An exposed isoleucine stands out on the target, a response regulator receiver from Chloroflexaceae. It belongs to a hydrophobic patch bordered by acidic side chains.

Target sequence: MADSDILLIEDSPSQALNFRLMLERAGYQVQVAPDGLTGWRTARTQLPRMILLDIDLPALDGFQVLSRLKRDQQTRNIPVVMLTHRDRIDSVQRALDLGANDYLFKDDVPYELLNVVSQILALSGQE

Starting minibinder, 65 residues: NNGLTAEEQYQKAYKEYYEELKRLAKEYTKDVKDEDLRPYIEYKVRRSLLQKLIEKIRRIKEENQ

Backbone model:
């Protein structure tokens, strides 16, 4: 058993806290990484059941993190849901090309995050 | 072949997404008077259209690559 169900890769401390509290109140164990490099390294060592990945990250941006996760044999089967603002809808094609499993607008998080997470974890929990 | 490049097909898909989002969100929320429910209803429209866009993009990719 990993120490976390969900790795949240998000550089905004206030957004990360908000998302983490929502997920923890629903019973999920959450680990937060504040940047892409930390996120990628954490995913390799902790092997979370799923990853919530912000596209707009400092240093190693979310697409670069996604690409690394999906090319790595240890992590490529970990489902990744991309998080972004609505004005980045043009990035959906690129995220899907790189292997993202779903795409979620941050404005929709209050209403959809738990449903998306529950669906993803139910599928990944079936070996 | 539909006479469009893959890039033109993607641009058409995004344009259709924006046009449908605007039309359905406005129509869908027109009859809802409870301010607490309006954001949730608009979310359902956005999520449904996003899922349709994702599927369309996957199909374009398969047909052109």
């Amino acid at each position: 058993m990993a120490d976390s169900d969900i790795l949240l890769i998000e550089d905004s401390p206030s957004q990360a806290l908000n998302f983490r509290l929502m997920l923890e109140r629903a019973g999920y164990q959450v680990q937060v990484a504040p940047d892409g490099l930390t996120g990628w390294r954490t995913a390799r060592t902790q092997l979370p059941r799923m990853i919530l990945l912000d596209i707009d990250l400092p240093a190693l941006d979310g697409f670069q993190v996604l690409s690394r996760l999906k090319r790595d044999q240890q992590t490529r089967n970990i489902p990744v849901v991309m998080l972004t603002h609505r004005d980045r809808i043009d990035s959906v094609q690129r995220a899907l090309d790189l292997g993202a499993n779903d795409y979620l607008f941050k404005d929709d998080v209050p209403y959809e995050l738990l449903n998306v997470v529950s669906q993803i974890l139910a599928l990944s929990g079936q070996e | 072949n539909n006479g469009l490049t893959a890039e033109e097909q993607y641009q058409k898909a995004y344009k259709e997404y924006y046009e449908e989002l605007k039309r359905l969100a406005k129509e869908y929320t027109k009859d809802v008077k409870d301010e607490d429910l309006r954001p949730y209803i608009e979310y359902k429209v956005r999520r449904s259209l996003l899922q349709k866009l994702i599927e369309k993009i996957r199909r374009i990719k398969e047909e052109n690559q």

That isoleucine, Ile89, meets both helix 1 and helix 2 of the binder. Helix 2 also covers the target's Leu96, Tyr103 and Phe105 and faces its Asp102, Asp108 and Glu112. Below, residues numbered up to 65 are the binder's, and higher numbers are the target's. Every structure and binding outcome here comes from computation, not experiment.

## Candidate 1

Do Tyr10Asn, Tyr40Ile and Leu50Val make the starting design a better binder?

Result: No, it is predicted to be a worse one. Originally Tyr10 rests on target Gln93, Tyr40 on Tyr111, and Leu50 on Tyr103 and Phe105. The smaller replacements may fall short of these partners, but the variant cannot be placed reliably, and no swap can be singled out.

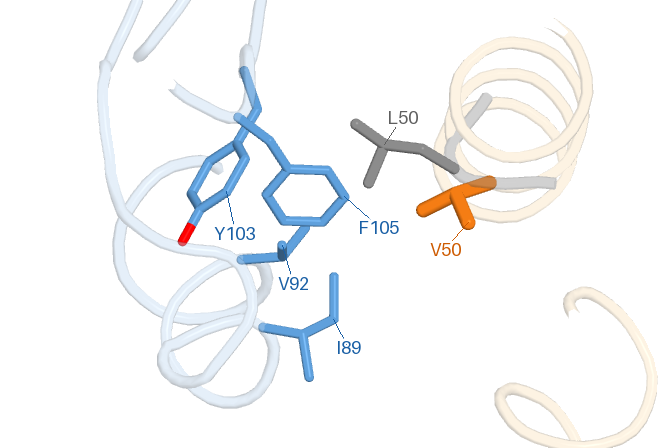
Leu50Val overlaid on the earlier pose near target Tyr103 and Phe105, with the old side chain gray, the new one orange and target residues blue. Only one of the repeated predictions is pictured each time, with dashes for its possible hydrogen bonds; a bond that most other predictions lack is treated as absent in the text.

## Candidate 2

Is Ile54Trp an improvement or a regression over the running best?

Result: A predicted regression. Ile54, on helix 2, lies against target Leu96. Tryptophan's rigid double ring may be too bulky here, though its contacts are uncertain.

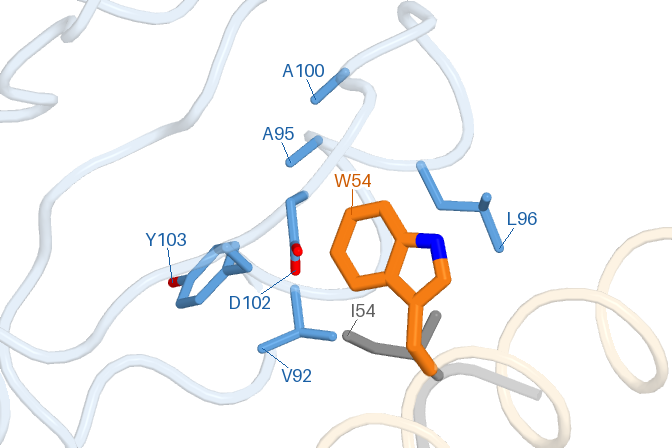
Ile54Trp near target Leu96, Asp102 and Tyr103.

## Candidate 3

Can I order Arg47Glu without worrying about losing binding?

Result: No, binding is expected to drop. Arg47, on helix 2, forms salt bridges with target Asp102 and Glu112 and a hydrogen bond to the Tyr103 backbone. No dependable pose emerges with glutamate, which these acids probably repel.

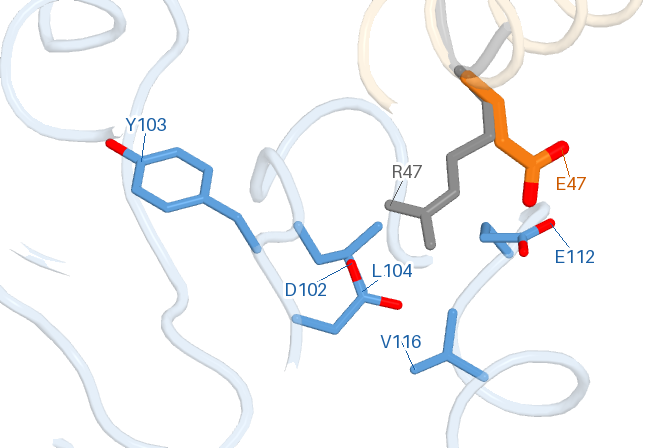
Arg47Glu overlaid on the earlier pose near target Asp102, Tyr103 and Glu112.

## Candidate 4

What do Tyr18Ile, Leu50Phe and Lys61Arg do to binding?

Result: They weaken predicted binding, so the starting design remains the running best. There, Tyr18 touches target Ile89, Leu50 sits against Tyr103 and Phe105, and Lys61 pairs with Asp97. Phenylalanine might crowd the target's rings, but the new arrangement is uncertain and any of the swaps could be responsible.

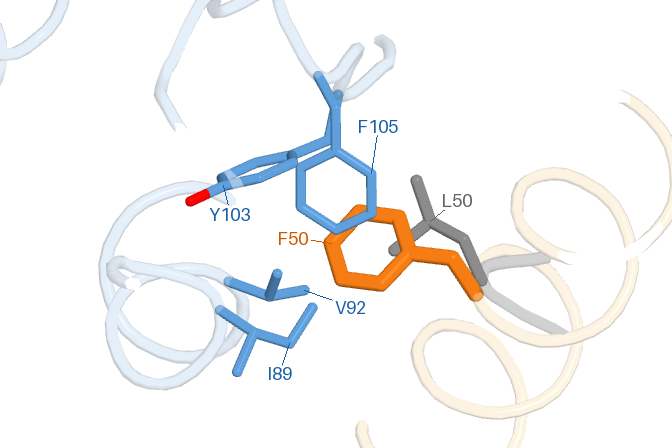
Leu50Phe overlaid on the earlier pose near target Tyr103 and Phe105.

## Candidate 5

How does binding shift, if at all, with Tyr43Ser?

Result: Predicted binding shifts sharply upward, making this the running best. Tyr43, on helix 2, lies across target Asp108, Tyr111 and Glu112, hydrogen bonding to the last. Serine keeps the Tyr111 contact and bonds to Asp108 instead.

Nearby, binder Lys44 takes over the Glu112 salt bridge from Arg47, and Arg46 settles against Asp108. Removing the large ring plausibly lets the helix fit this acidic surface more closely.

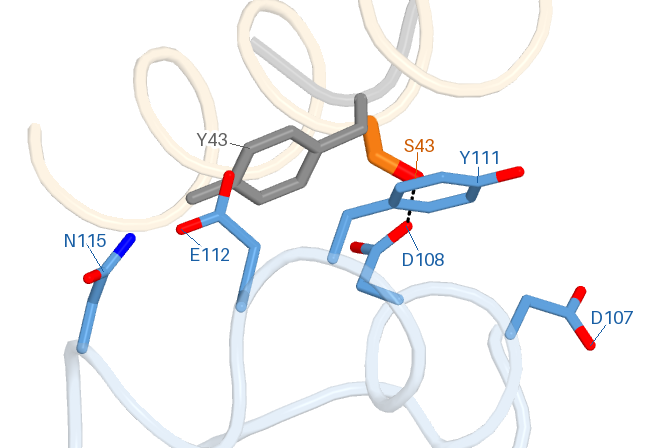
Tyr43Ser near target Asp108, Tyr111 and Glu112.

## Candidate 6

Do Tyr18Leu, Lys44Leu and Arg47Ile make this a better binder?

Result: No, a far worse one in the prediction, with no reliable placement. Besides changing a contact with target Ile89, the swaps remove the charges that pair Lys44 with Glu112 and Arg47 with Asp102. Facing those acids with hydrocarbon is a likely cost.

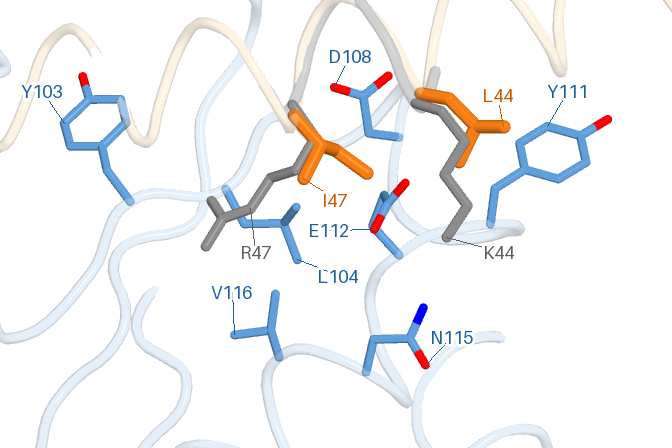
Arg47Ile and Lys44Leu overlaid on the earlier pose near target Tyr103 and Glu112.

## Candidate 7

Is the variant with Tyr10Phe, Tyr40Phe and Ile57Phe an improvement or a regression?

Result: Neither; it is predicted to perform on par and is not kept. Phe10 still meets target Gln93, Phe40 meets Tyr111, and Phe57 covers Val92, Gln93 and Leu96. Binder Arg46 moves its packing from Asp108 to Phe105, and Arg58 leaves Leu96. The tyrosine hydroxyls appear dispensable, and position 57 seems to have room for a ring.

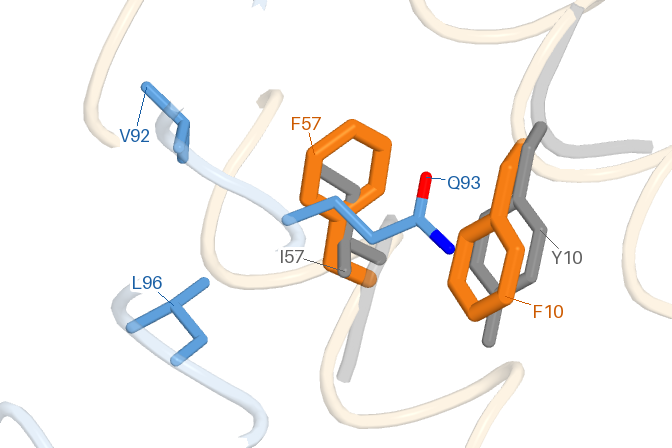
Ile57Phe and Tyr10Phe near target Val92, Gln93 and Leu96.

## Candidate 8

Can I order Ile54Met without worrying about losing binding?

Result: Yes, binding is expected to improve, and this becomes the running best. Methionine keeps the contact with target Leu96 and also reaches Asp102 and Tyr103, while binder Arg46 trades packing against Asp108 for Phe105. A slender, flexible chain may fit where isoleucine is too short and tryptophan too broad.

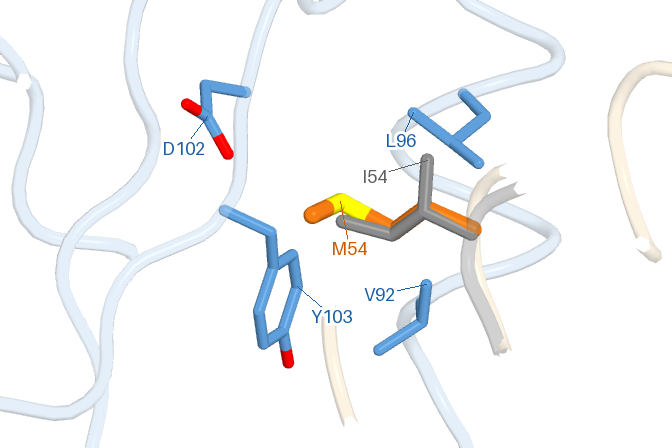
Ile54Met near target Leu96, Asp102 and Tyr103.

## Candidate 9

What do Tyr14Met, Lys44Asn and Arg46Tyr do to binding?

Result: They greatly weaken modelled binding and leave the pose uncertain. Tyr14, on helix 1, covers target Ile89 and Asp90 and hydrogen bonds to the target's backbone, while Lys44 and Arg46 pair with Glu112 and Asp108. The hydroxyl and both charges vanish together, so their shares cannot be separated.

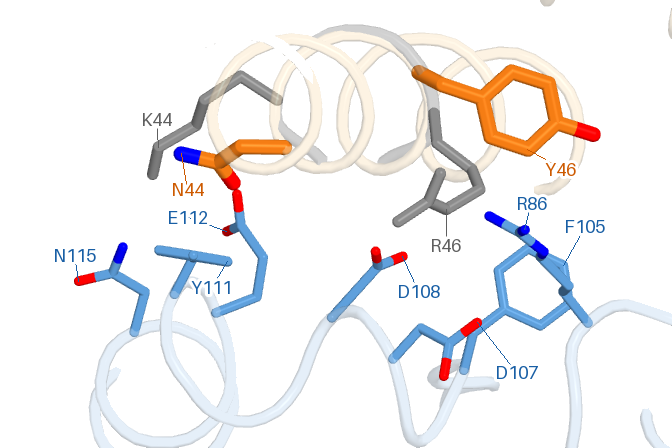
Arg46Tyr and Lys44Asn overlaid on the earlier pose near target Phe105, Asp108 and Glu112.

## Candidate 10

How does binding shift, if at all, with Glu55Ala?

Result: Predicted binding stays about level, and the swap is not carried forward. Position 55 is on helix 2, but neither side chain makes lasting contact with the target, which probably explains the indifference.

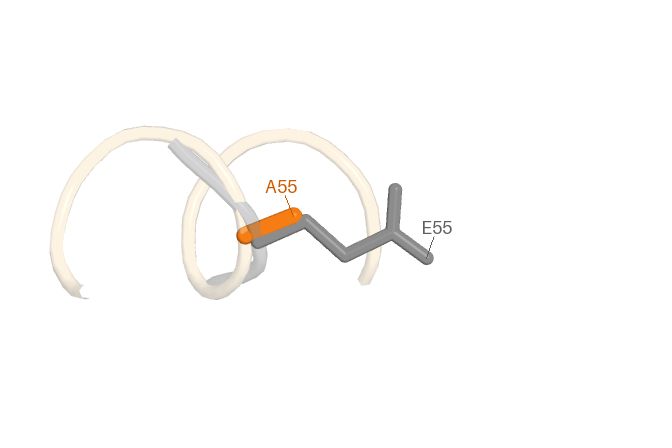
Glu55Ala, with no target residue near enough to draw.

## Candidate 11

Do Tyr10Gln, Ser43Val and Arg47Leu make this a better binder?

Result: No, it is computed to be a worse one, and it sits differently on the target. Gln10 loses hold of Gln93, and Val43 meets Leu123 in place of Asp108 and Tyr111. Leu47 only grazes Leu96, Asn101 and Asp102. The lost polar bonds of Ser43 and Arg47 may be what keeps helix 2 in register.

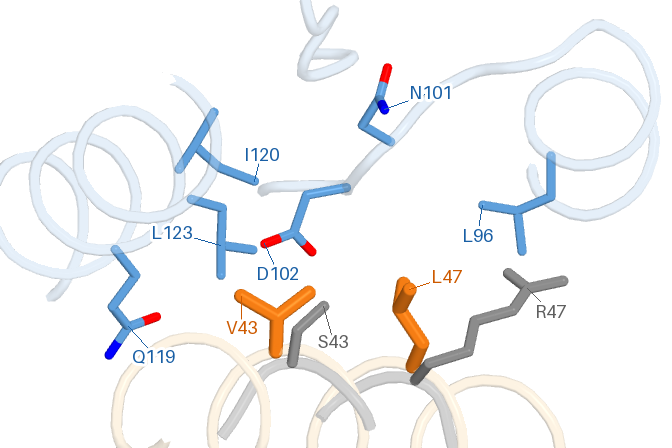
Arg47Leu and Ser43Val near target Leu96, Asp102 and Leu123, with the old binder overlaid on the new pose.

## Candidate 12

Is the variant with Tyr18Lys, Pro39Lys and Ser48Gly an improvement or a regression?

Result: A predicted improvement, and all three swaps join the running best. Lys18 only brushes target Ile89, where tyrosine packs against it. Position 39 skims Tyr111 before and after, and position 48 has no stable contact either way. The contacts do not explain the gain, although added positive charge might suit this acidic site.

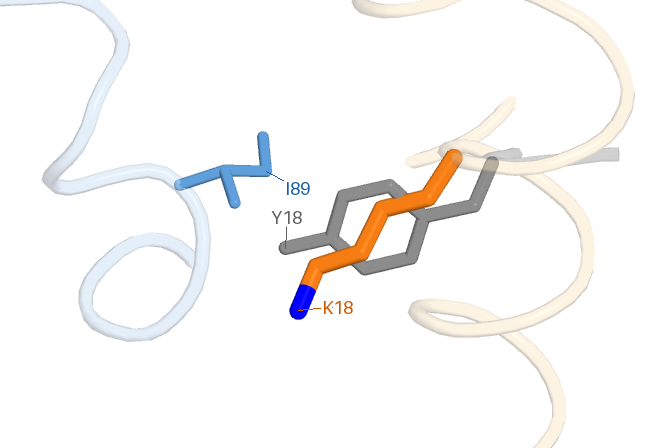
Tyr18Lys beside target Ile89.

## Candidate 13

Can I order Tyr17Ile, Tyr40Arg and Arg47Leu without worrying about losing binding?

Result: No, binding is expected to drop steeply, and no trustworthy pose is found. The swaps remove the rings lying on target Ile89 and Tyr111, along with Arg47's links to Asp102 and the Tyr103 backbone. Losing Arg47 is a recurring suspect, but its effect is not isolated here.

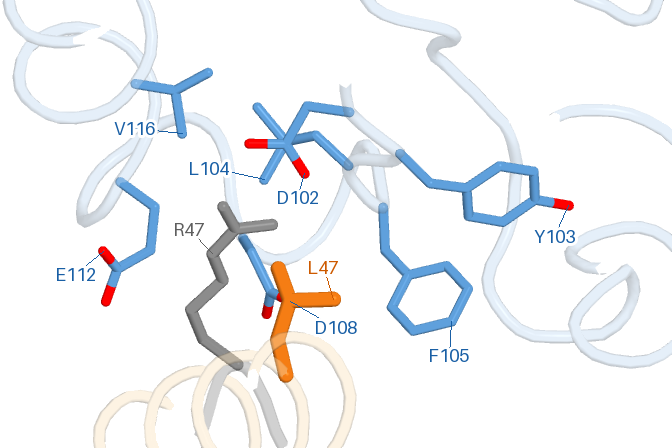
Arg47Leu overlaid on the earlier pose near target Asp102, Tyr103 and Glu112.

## Candidate 14

What does Arg46Glu do to binding?

Result: It weakens predicted binding severely. Arg46 leans on target Phe105 and forms a salt bridge with Asp108, despite lying near the target's positive Arg86. Glutamate finds no steady partner, not even Arg86. The binder shifts, and its Met54 loses Tyr103. Pairing with Asp108 and packing on Phe105 apparently outweigh any repulsion between the arginines.

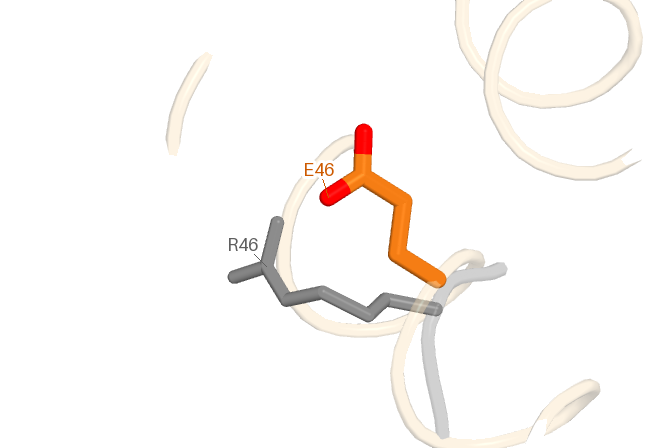
Arg46Glu, with the old binder overlaid on the new pose and no target residue near enough to draw.

## Candidate 15

How does binding shift, if at all, with Ser43Ile?

Result: Computed binding shifts far downward. Isoleucine touches target Asp108 and Tyr111 but cannot supply serine's hydrogen bond, and binder Met54 again loses Tyr103. Taken with the tyrosine and valine variants, this suggests that position 43 suits a side chain both small and polar.

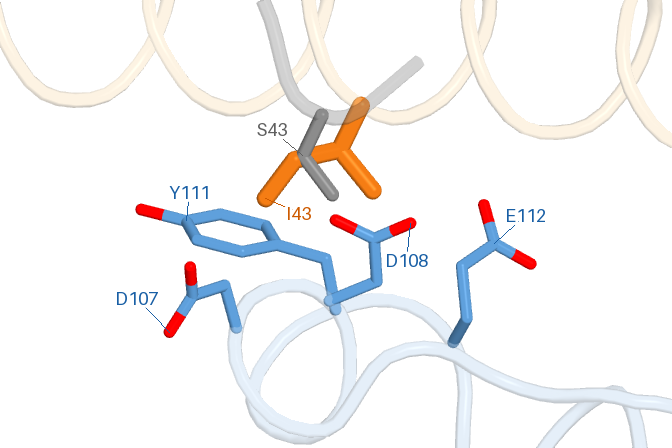
Ser43Ile near target Asp108 and Tyr111.

## Candidate 16

Do Tyr14Leu, Tyr17Met and Lys44Asn make this a better binder?

Result: No, it is predicted to be a much worse one. Leu14 still covers target Ile89 and Asp90 but lacks the hydrogen bond to the Gln93 backbone. Met17 no longer holds Ile89, Asn44 leaves only a glancing contact in place of the Glu112 salt bridge, and Met54 slips off Tyr103. Several losses may be adding up.

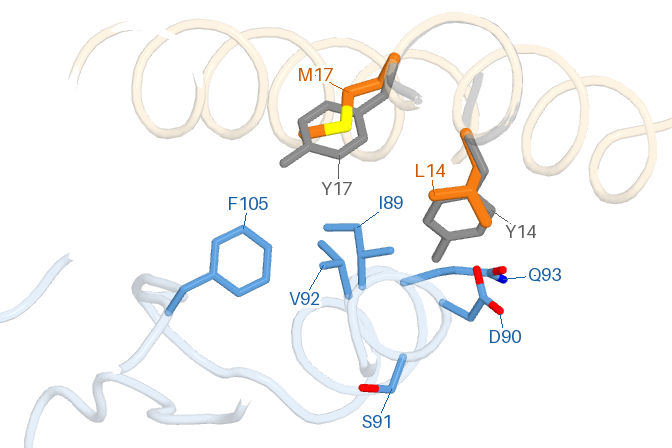
Tyr14Leu and Tyr17Met near target Ile89, Asp90 and Gln93.

## What this target wants

The best design overall is candidate 12, which carries Tyr18Lys, Pro39Lys, Tyr43Ser, Ser48Gly and Ile54Met and is predicted to bind far better than the start.

Final sequence: NNGLTAEEQYQKAYKEYKEELKRLAKEYTKDVKDEDLRKYIESKVRRGLLQKLMEKIRRIKEENQ

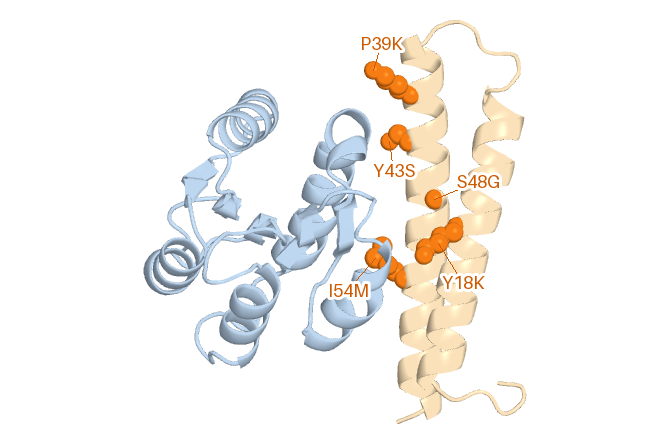
The final complex, with the target pale blue, the binder pale orange and side chains that differ from the start as orange spheres.

The predictions favor positive side chains on helix 2 facing the target's acids: Lys44 with Glu112, Arg46 with Asp108, Arg47 with Asp102, and Lys61 with Asp97. Among these, only positions 46 and 47 are tested alone, each by charge reversal. Beside them, position 43 does best with a small hydrogen bond donor, serine, directed at Asp108.

Over the hydrophobic patch, the predictions favor a flexible Met54 spanning target Leu96 and Tyr103. The best design also keeps Leu50 on Tyr103 and Phe105, Leu53 on Ile89, and Ile57 on Val92 and Leu96. Binder Tyr14 and Tyr17 cover Ile89, with Tyr14 also bonding to the Gln93 backbone, while rings at 10 and 40 meet Gln93 and Tyr111. Phenylalanine appears acceptable at 10, 40 and 57.

The predictions argue against acidic residues at 46 or 47, tyrosine or isoleucine at 43, and tryptophan at 54. With less certainty, since the swaps come in groups, they also discourage resizing Leu50, removing the rings at 14 and 17, and neutralizing Lys44, Arg46 or Arg47.